Designing a minibinder for YhbY

The target is YhbY, an RNA-binding protein of ribosome assembly from Bacillota. Its site for the binder combines an exposed strand with neighboring loops and helical surface.

Target sequence: MLTGKQRSYLKSLANTMDPIFQVGKYGITDNFIKQVDDALEKRELLKIKVLNNSLLDAKEVASELAEKVNAEFVQSIGNKFVLYRESKKNKKIILP

Starting minibinder, 64 residues: MKTYTFIKKGYKFIIRKEGDKYFFEIEDSKGGSNEFQADEDHIDYFSDEMQEILREGIEKFKQQ

Predicted starting complex, target first:
Amino acid sequence: MLTGKQRSYLKSLANTMDPIFQVGKYGITDNFIKQVDDALEKRELLKIKVLNNSLLDAKEVASELAEKVNAEFVQSIGNKFVLYRESKKNKKIILP
Amino acid sequence: MKTYTFIKKGYKFIIRKEGDKYFFEIEDSKGGSNEFQADEDHIDYFSDEMQEILREGIEKFKQQ
């Protein structure tokens, strides 16, 4: 579980990130889960966008995805959210 | 709009460019799909295998 200080640090890192992973009308597919899981192992921190035309609830998508990839929820702003998971092989982020 | 479509490892990839950004749509065998931004600055988010596929796709997109 992230502390408040750790969460705040992760938010500051995420502020400049692009939301390169995008959820559309088909929701969270098995391939999407695999790509997110691989990306978390490589980079530890991801920003994800729920496309406006998906008609999906971004909060619900974030909760489901975080559970499926065993990630910590960091932030939600509008139709974007941020996930964190410590990498086993490629630790890059040092939490305060 | 210009797109490039190819099949790799049973998945259909559709590449498009929007401004200076490349986007990949990946359709699985059940017709579901998601989209990814995979510019040179962001391609490192993907596995090594996927990076190879995406880089090749971008190069072929540029050549058409």
């Amino acid at each position: 579980m992230l502390t408040g200080k750790q969460r705040s640090y992760l938010k500051s890192l995420a502020n400049t990130m692009d939301p390169i992973f995008q959820v559309g009308k088909y929701g969270i597919t098995d391939n999407f889960i695999k790509q997110v899981d691989d990306a978390l192992e490589k980079r530890e921190l991801l920003k994800i966008k729920v496309l406006n035309n998906s008609l999906l609830d971004a909060k619900e998508v974030a909760s489901e995805l975080a559970e499926k990839v065993n990630a910590e929820f960091v932030q939600s702003i509008g139709n974007k959210f941020v996930l964190y998971r410590e990498s086993k092989k490629n630790k890059k982020i040092i939490l305060p | 709009m210009k797109t490039y479509t190819f099949i790799k490892k049973g998945y259909k990839f559709i590449i498009r460019k929007e401004g200076d950004k490349y986007f990949f749509e990946i359709e699985d065998s059940k017709g579901g799909s998601n989209e990814f931004q995979a510019d040179e600055d962001h391609i490192d988010y993907f596995s090594d295998e996927m990076q190879e596929i995406l880089r090749e796709g971008i190069e072929k997109f540029k050549q058409q």

All structures and binding effects described here are computed predictions, not measurements.

At the start, binder Glu35 and Gln37, in the fourth strand, form backbone hydrogen bonds with target Gln22 and Ile20. Nearby binder side chains meet target Phe21 and Phe32, while the binder's helices reach the charged target residues Asp18, Lys42 and Arg43. Each candidate carries one or more binder mutations and is compared with the baseline, the best design so far.

1. What happens when Phe46Leu replaces a ring with a branched side chain in a binder loop? Prediction: binding is greatly diminished. Phe46 rests against target Phe21, whereas the leucine variant cannot be placed reliably on the target. Leucine is also hydrophobic, so the size or flat face of the ring probably matters.

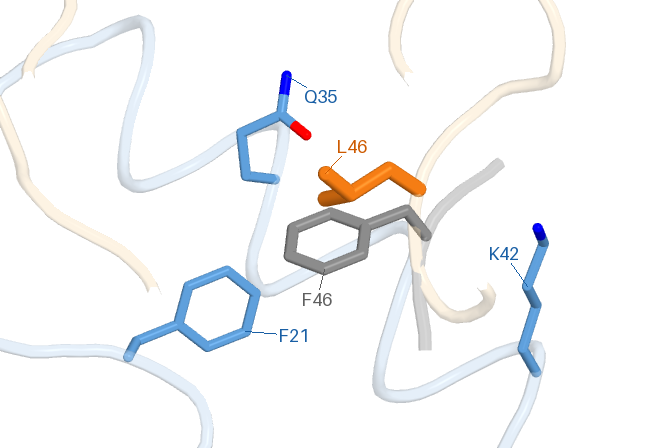
Phe46Leu, with the old side chain in gray, the new one in orange, and target Phe21, Gln35 and Lys42 in blue. Throughout, dashed lines are the polar contacts of just the one model drawn; only those that persist from model to model count as bonds in the text.

2. Does removing a charge from the first helix, through Asp44Asn, make a difference? Prediction: binding is essentially unchanged, and the baseline keeps Asp44. Both side chains only graze target Lys42 and Arg43, which suggests that the negative charge contributes little in this design.

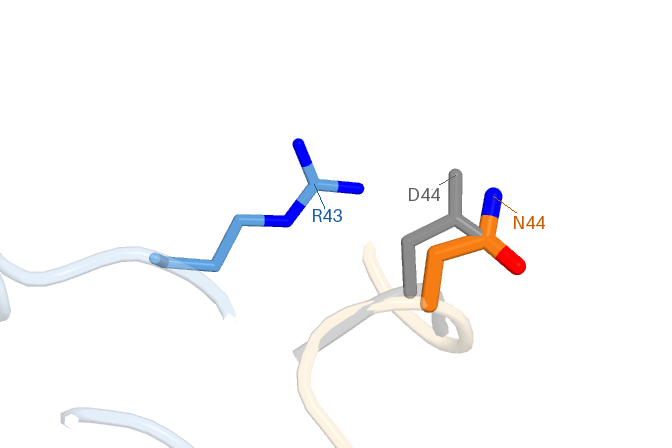
Asp44Asn beside target Arg43.

3. How does Asn34Thr, an exchange of small polar residues in the fourth strand, fare? Prediction: it diminishes binding. Asn34 hydrogen-bonds to target Thr29 and the backbone of target Gly27, and lies against target Phe32. With threonine, no dependable bound arrangement emerges. Its hydroxyl may lack the reach and geometry of the amide.

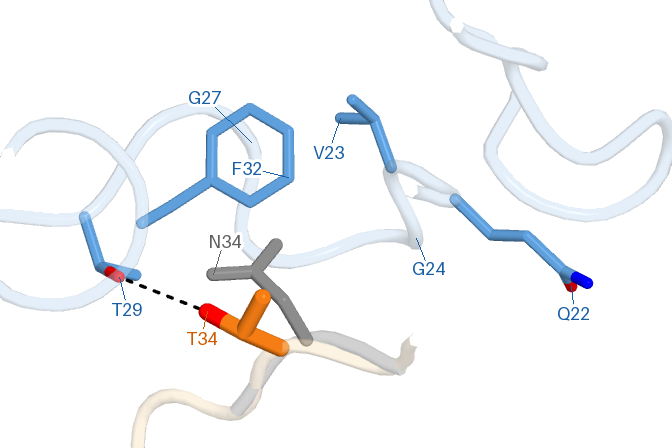
Asn34Thr near target Gly27, Thr29 and Phe32.

4. What does Phe36Arg do, further along that strand? Prediction: binding is diminished. Phe36 sits among target Phe21, Phe32 and Gln35, and with arginine the binder's placement becomes uncertain. A likely reason is the cost of taking a charged group out of water and setting it against a largely aromatic patch.

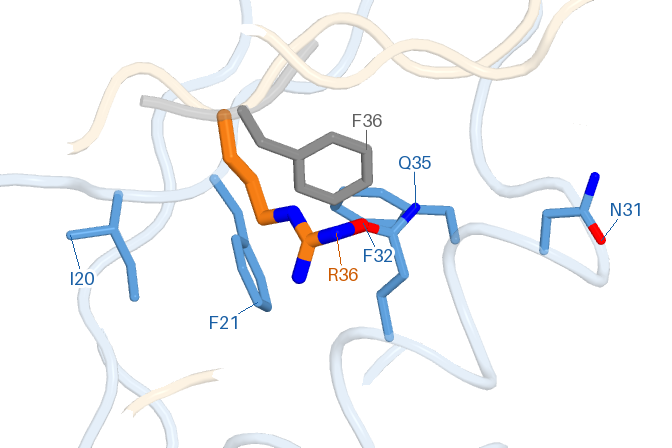
Phe36Arg among target Phe21, Phe32 and Gln35.

5. And what of Phe36Tyr at the same position? Prediction: this mutation boosts binding, and Tyr36 enters the baseline. Tyrosine meets target Phe21, Phe32 and Gln35 just as phenylalanine does, so the contacts do not explain the gain. A ring with a polar tip may suit a patch that is aromatic with a polar border.

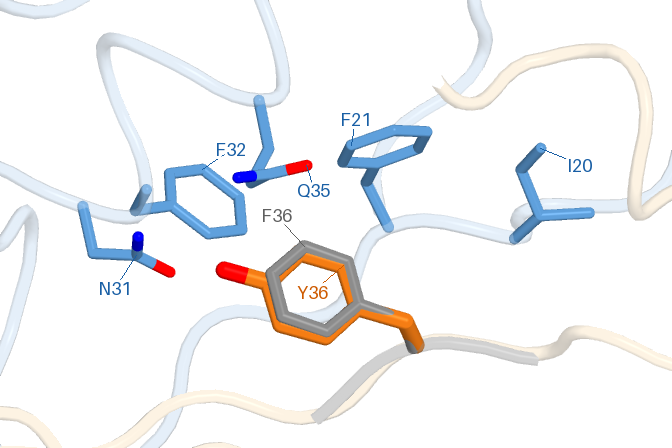
Phe36Tyr among target Phe21, Phe32 and Gln35.

6. What follows when Gln37Ala shortens the next side chain? Prediction: the mutation diminishes binding, so Gln37 stays. Alanine preserves both the backbone hydrogen bond and the packing with target Ile20, leaving the loss without an evident cause at the interface.

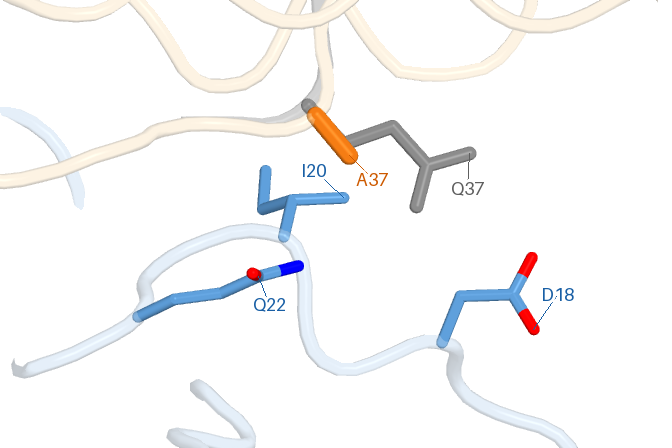
Gln37Ala with target Asp18, Ile20 and Gln22.

7. How does the fourth strand respond to a nonpolar residue, introduced by Asn34Val? Prediction: binding diminishes sharply. The model finds no convincing complex, and a valine side chain cannot reproduce the hydrogen bonds from Asn34 to target Gly27 and Thr29. Valine and threonine both generally suit strands, so their results point to a specific need for the asparagine amide.

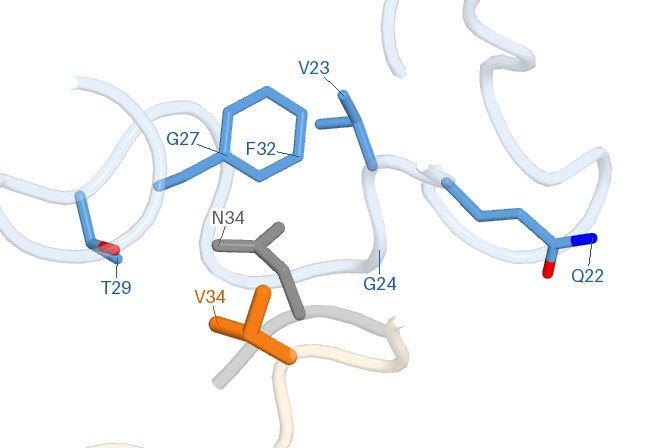
Asn34Val near target Gly27, Thr29 and Phe32.

8. What if Glu35Ile + Tyr36Arg + Gln37Arg rewrites a whole stretch of that strand? Prediction: binding is greatly diminished. The backbone hydrogen bonds to target Gln22 and Ile20 disappear, and the new residues merely skim the surface. Binder His42 also loses target Asp18, although binder Phe46 gains contact with target Ile20. Arginine at position 36 is already unfavorable alone, but its share of this loss is unknown.

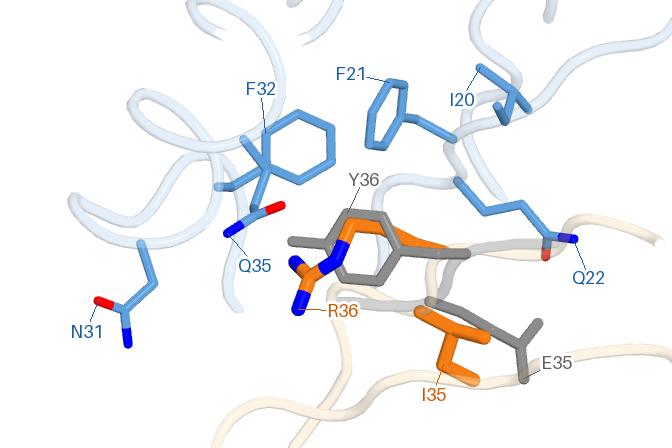
Tyr36Arg and Glu35Ile with target Ile20, Phe21, Gln22 and Phe32.

9. Where does Phe23Arg + Tyr36Leu + Gln51Arg lead? Prediction: it strongly diminishes binding. In the baseline, Phe23 in the third strand leans on target Gln22, Tyr36 covers the aromatic patch, and Gln51 in the second helix hardly reaches target Lys42. The candidate has no trustworthy docked position. Losing the rings is a plausible cause, as is adding positive charge near a target lysine, and these effects cannot be separated.

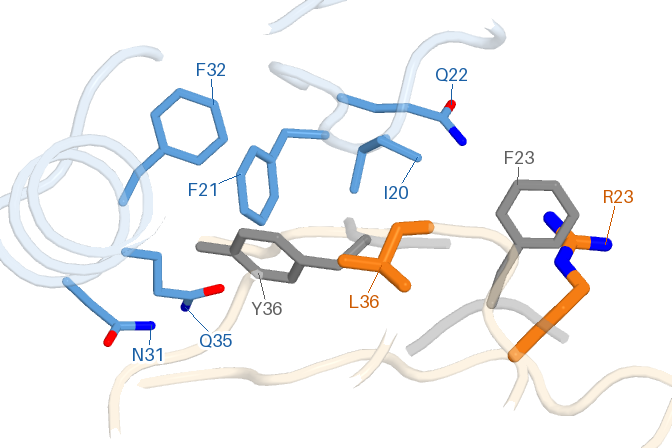
Tyr36Leu and Phe23Arg with target Phe21, Gln22, Phe32 and Gln35.

10. What should we expect from Tyr11Leu + Phe23Glu + Gln37Pro, spread over three strands? Prediction: binding is severely diminished. Leu11 only brushes target Asn31, where Tyr11 makes fuller contact, and Glu23 gives up the contact with target Gln22. Pro37 still touches target Ile20 but loses the backbone hydrogen bond, consistent with proline having no amide hydrogen to donate. A salt bridge that this baseline forms between binder Asp44 and target Arg43 also goes.

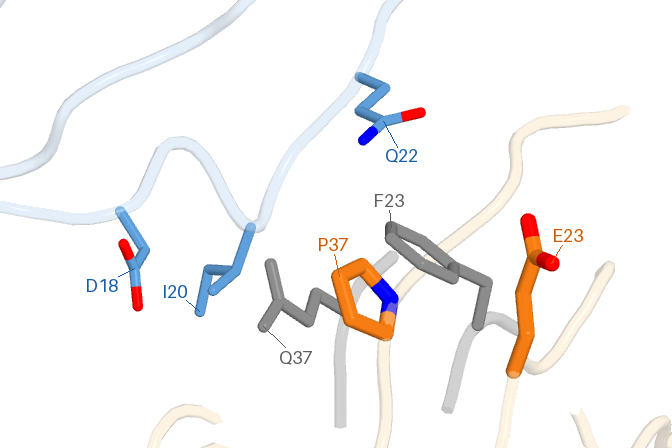
Gln37Pro and Phe23Glu with target Asp18, Ile20 and Gln22.

11. How does Asp28Asn + Gly31Ala + Asp48Leu compare with the baseline? Prediction: it diminishes binding by a wide margin. Binder Asp28 and Gly31 have only glancing contact with target Thr29 and Tyr26, respectively, while Asp48 in the second helix forms a salt bridge with target Lys42. The candidate's binding mode is unresolved. Leucine cannot make that bridge, but replacing a flexible glycine could also strain the binder.

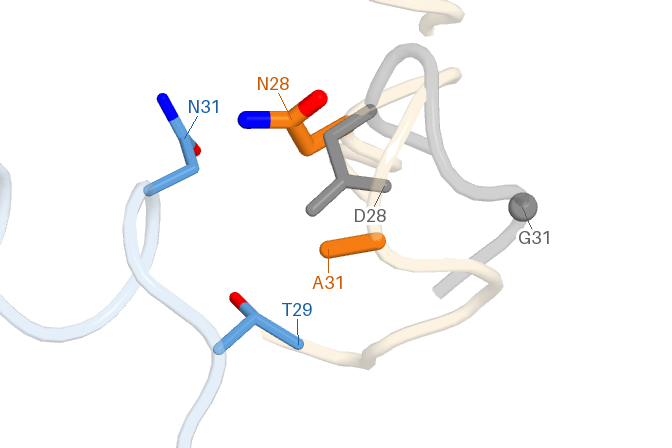
Asp28Asn and Gly31Ala, with the candidate laid onto the baseline's pose, near target Thr29 and Asn31.

12. What does Tyr11Leu, in the second strand, do alone? Prediction: binding is boosted, and the baseline now carries Leu11 with Tyr36. Leucine lies against target Asn31 as tyrosine does, so no new contact accounts for the improvement. The result suggests that the loss in candidate 10 comes from its other mutations or from the combination.

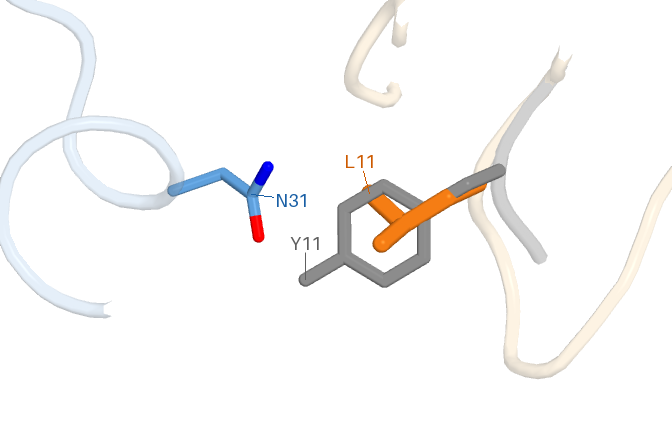
Tyr11Leu beside target Asn31.

13. What comes of Gly32Glu + Tyr36Phe + His42Glu? Prediction: binding is greatly diminished. In the first helix, His42 hydrogen-bonds to target Asp18, whereas Glu42 puts a negative charge beside that acid. Phe36 keeps the partners of Tyr36, and binder Glu32 settles against target Tyr26. Elsewhere, binder Lys21 gains a salt bridge to target Asp18 and binder Phe46 reaches target Ile20, while binder Gln37 and Tyr45 lose packing with target Ile20 and Ala39, respectively. Charge repulsion and undoing candidate 5 may both contribute.

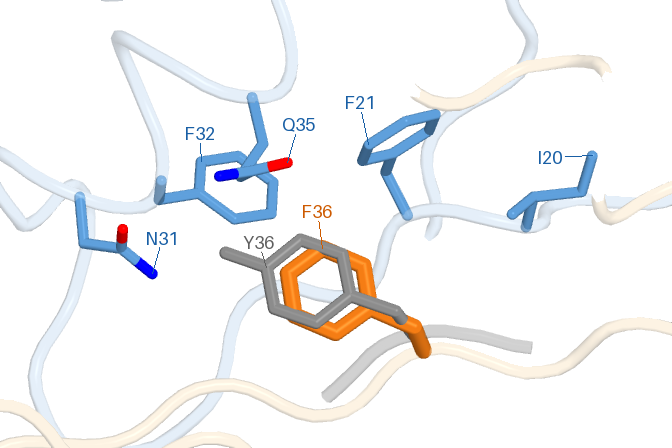
Tyr36Phe among target Phe21, Phe32 and Gln35.

14. How does Gln37Ala behave now that Leu11 is present? Prediction: it again diminishes binding. The backbone hydrogen bond to target Ile20 survives, but this time the packing there does not. Binder His42 lets go of target Asp18, binder Tyr45 trades target Ala39 for target Phe21, and binder Phe46 picks up target Ile20. The shorter side chain may shift how the neighboring helix sits.

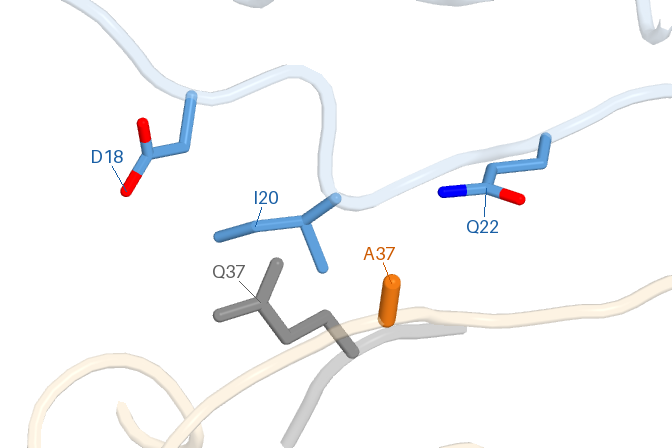
Gln37Ala alongside target Asp18, Ile20 and Gln22.

15. What is the effect of Ser33Ala + Gln37Ala + His42Gln? Prediction: the combination boosts binding, and all three mutations join the baseline. Ala33 rests on target Tyr26, which serine scarcely reaches. Ala37 keeps only its backbone hydrogen bond to target Ile20, while Gln42 touches that isoleucine and hydrogen-bonds to target Asp18. Binder Lys21 gains a salt bridge to the same aspartate, and binder Phe46 adds target Ile20. Binder Asp44 loses its bridge to target Arg43, and binder Tyr45 leaves target Ala39. Since Gln37Ala alone is unfavorable, one or both companions presumably offset or accommodate it.

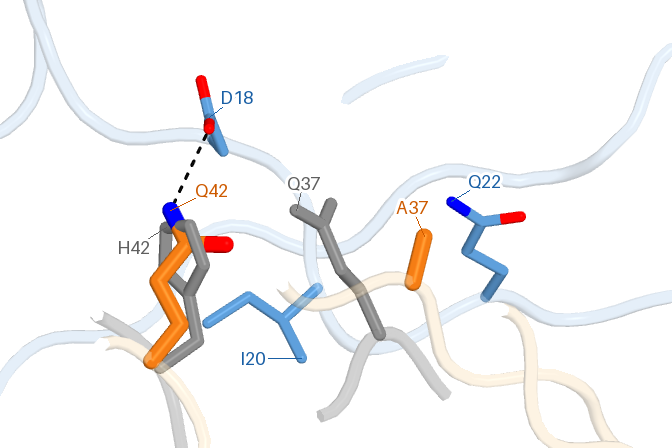
His42Gln and Gln37Ala with target Asp18, Ile20 and Gln22.

16. What happens when Tyr45Glu places an acid in the first helix? Prediction: binding diminishes steeply, and Tyr45 stays. The tyrosine spans target Ile20, Phe21, Arg43 and Leu46. Glutamate still touches the isoleucine and arginine, even forming a salt bridge with the latter, but loses the rest. Binder Leu11 and Tyr36 part from target Asn31 and Gln35, respectively, while binder Phe46 gains a backbone hydrogen bond to target Lys42 and binder Met50 meets target Gln35. Apparently these gains cannot replace broad hydrophobic coverage.

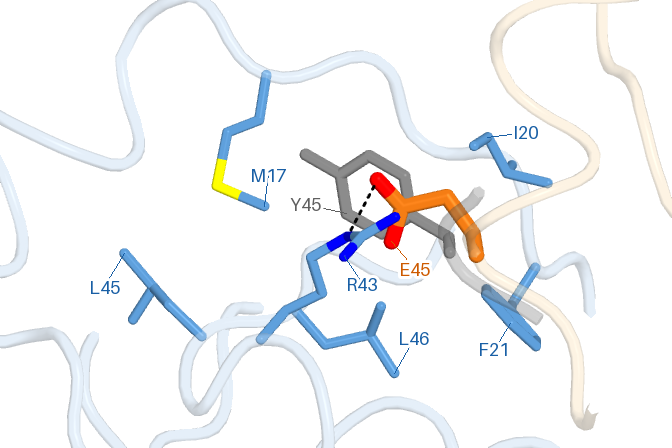
Tyr45Glu among target Ile20, Phe21, Arg43 and Leu46.

The best design is candidate 15, which differs from the start by Tyr11Leu + Ser33Ala + Phe36Tyr + Gln37Ala + His42Gln. Together these mutations are predicted to boost binding greatly, and the interface is modelled with confidence. It also includes a salt bridge from binder Lys30 to target Asp30, and contact between binder Ser47 and target Asp38.

Final sequence: MKTYTFIKKGLKFIIRKEGDKYFFEIEDSKGGANEYAADEDQIDYFSDEMQEILREGIEKFKQQ

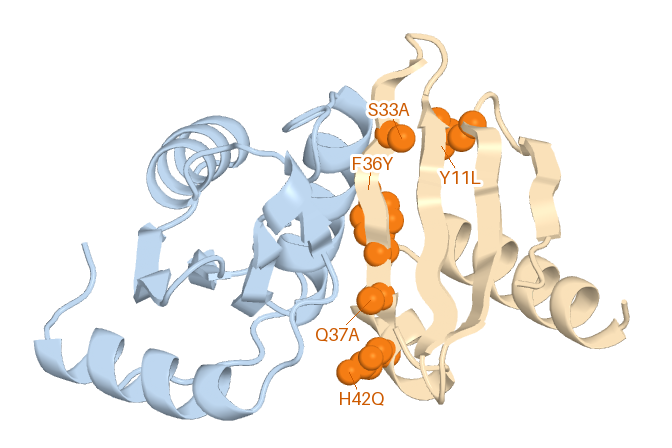
The whole final complex, with the target in pale blue, the binder in pale orange and side chains that differ from the start as orange spheres.

So what does YhbY want from a binder? The predictions favor a strand whose positions 35 and 37 pair through the backbone with target Gln22 and Ile20, supported by aromatic side chains. Binder Tyr36 covers target Phe21 and Phe32, while binder Tyr45 and Phe46 gather around target Ile20 and Phe21. At binder position 34 they favor asparagine, whose amide suits the target loop at Gly27 and Thr29.

Around this core, the favored binder has leucine at position 11, and alanines at 33 and 37 together with a neutral hydrogen-bonding glutamine at 42, a trio supported only as a set. Its Lys21, Lys30 and Asp48 face opposite charges, though none is tested alone. The predictions argue against arginine at 36, glutamate at 45, leucine at 46, threonine or valine at 34, and alanine at 37 by itself. Proline in the pairing strand and an acid beside target Asp18 also look unfavorable, although that evidence comes only from combined mutations.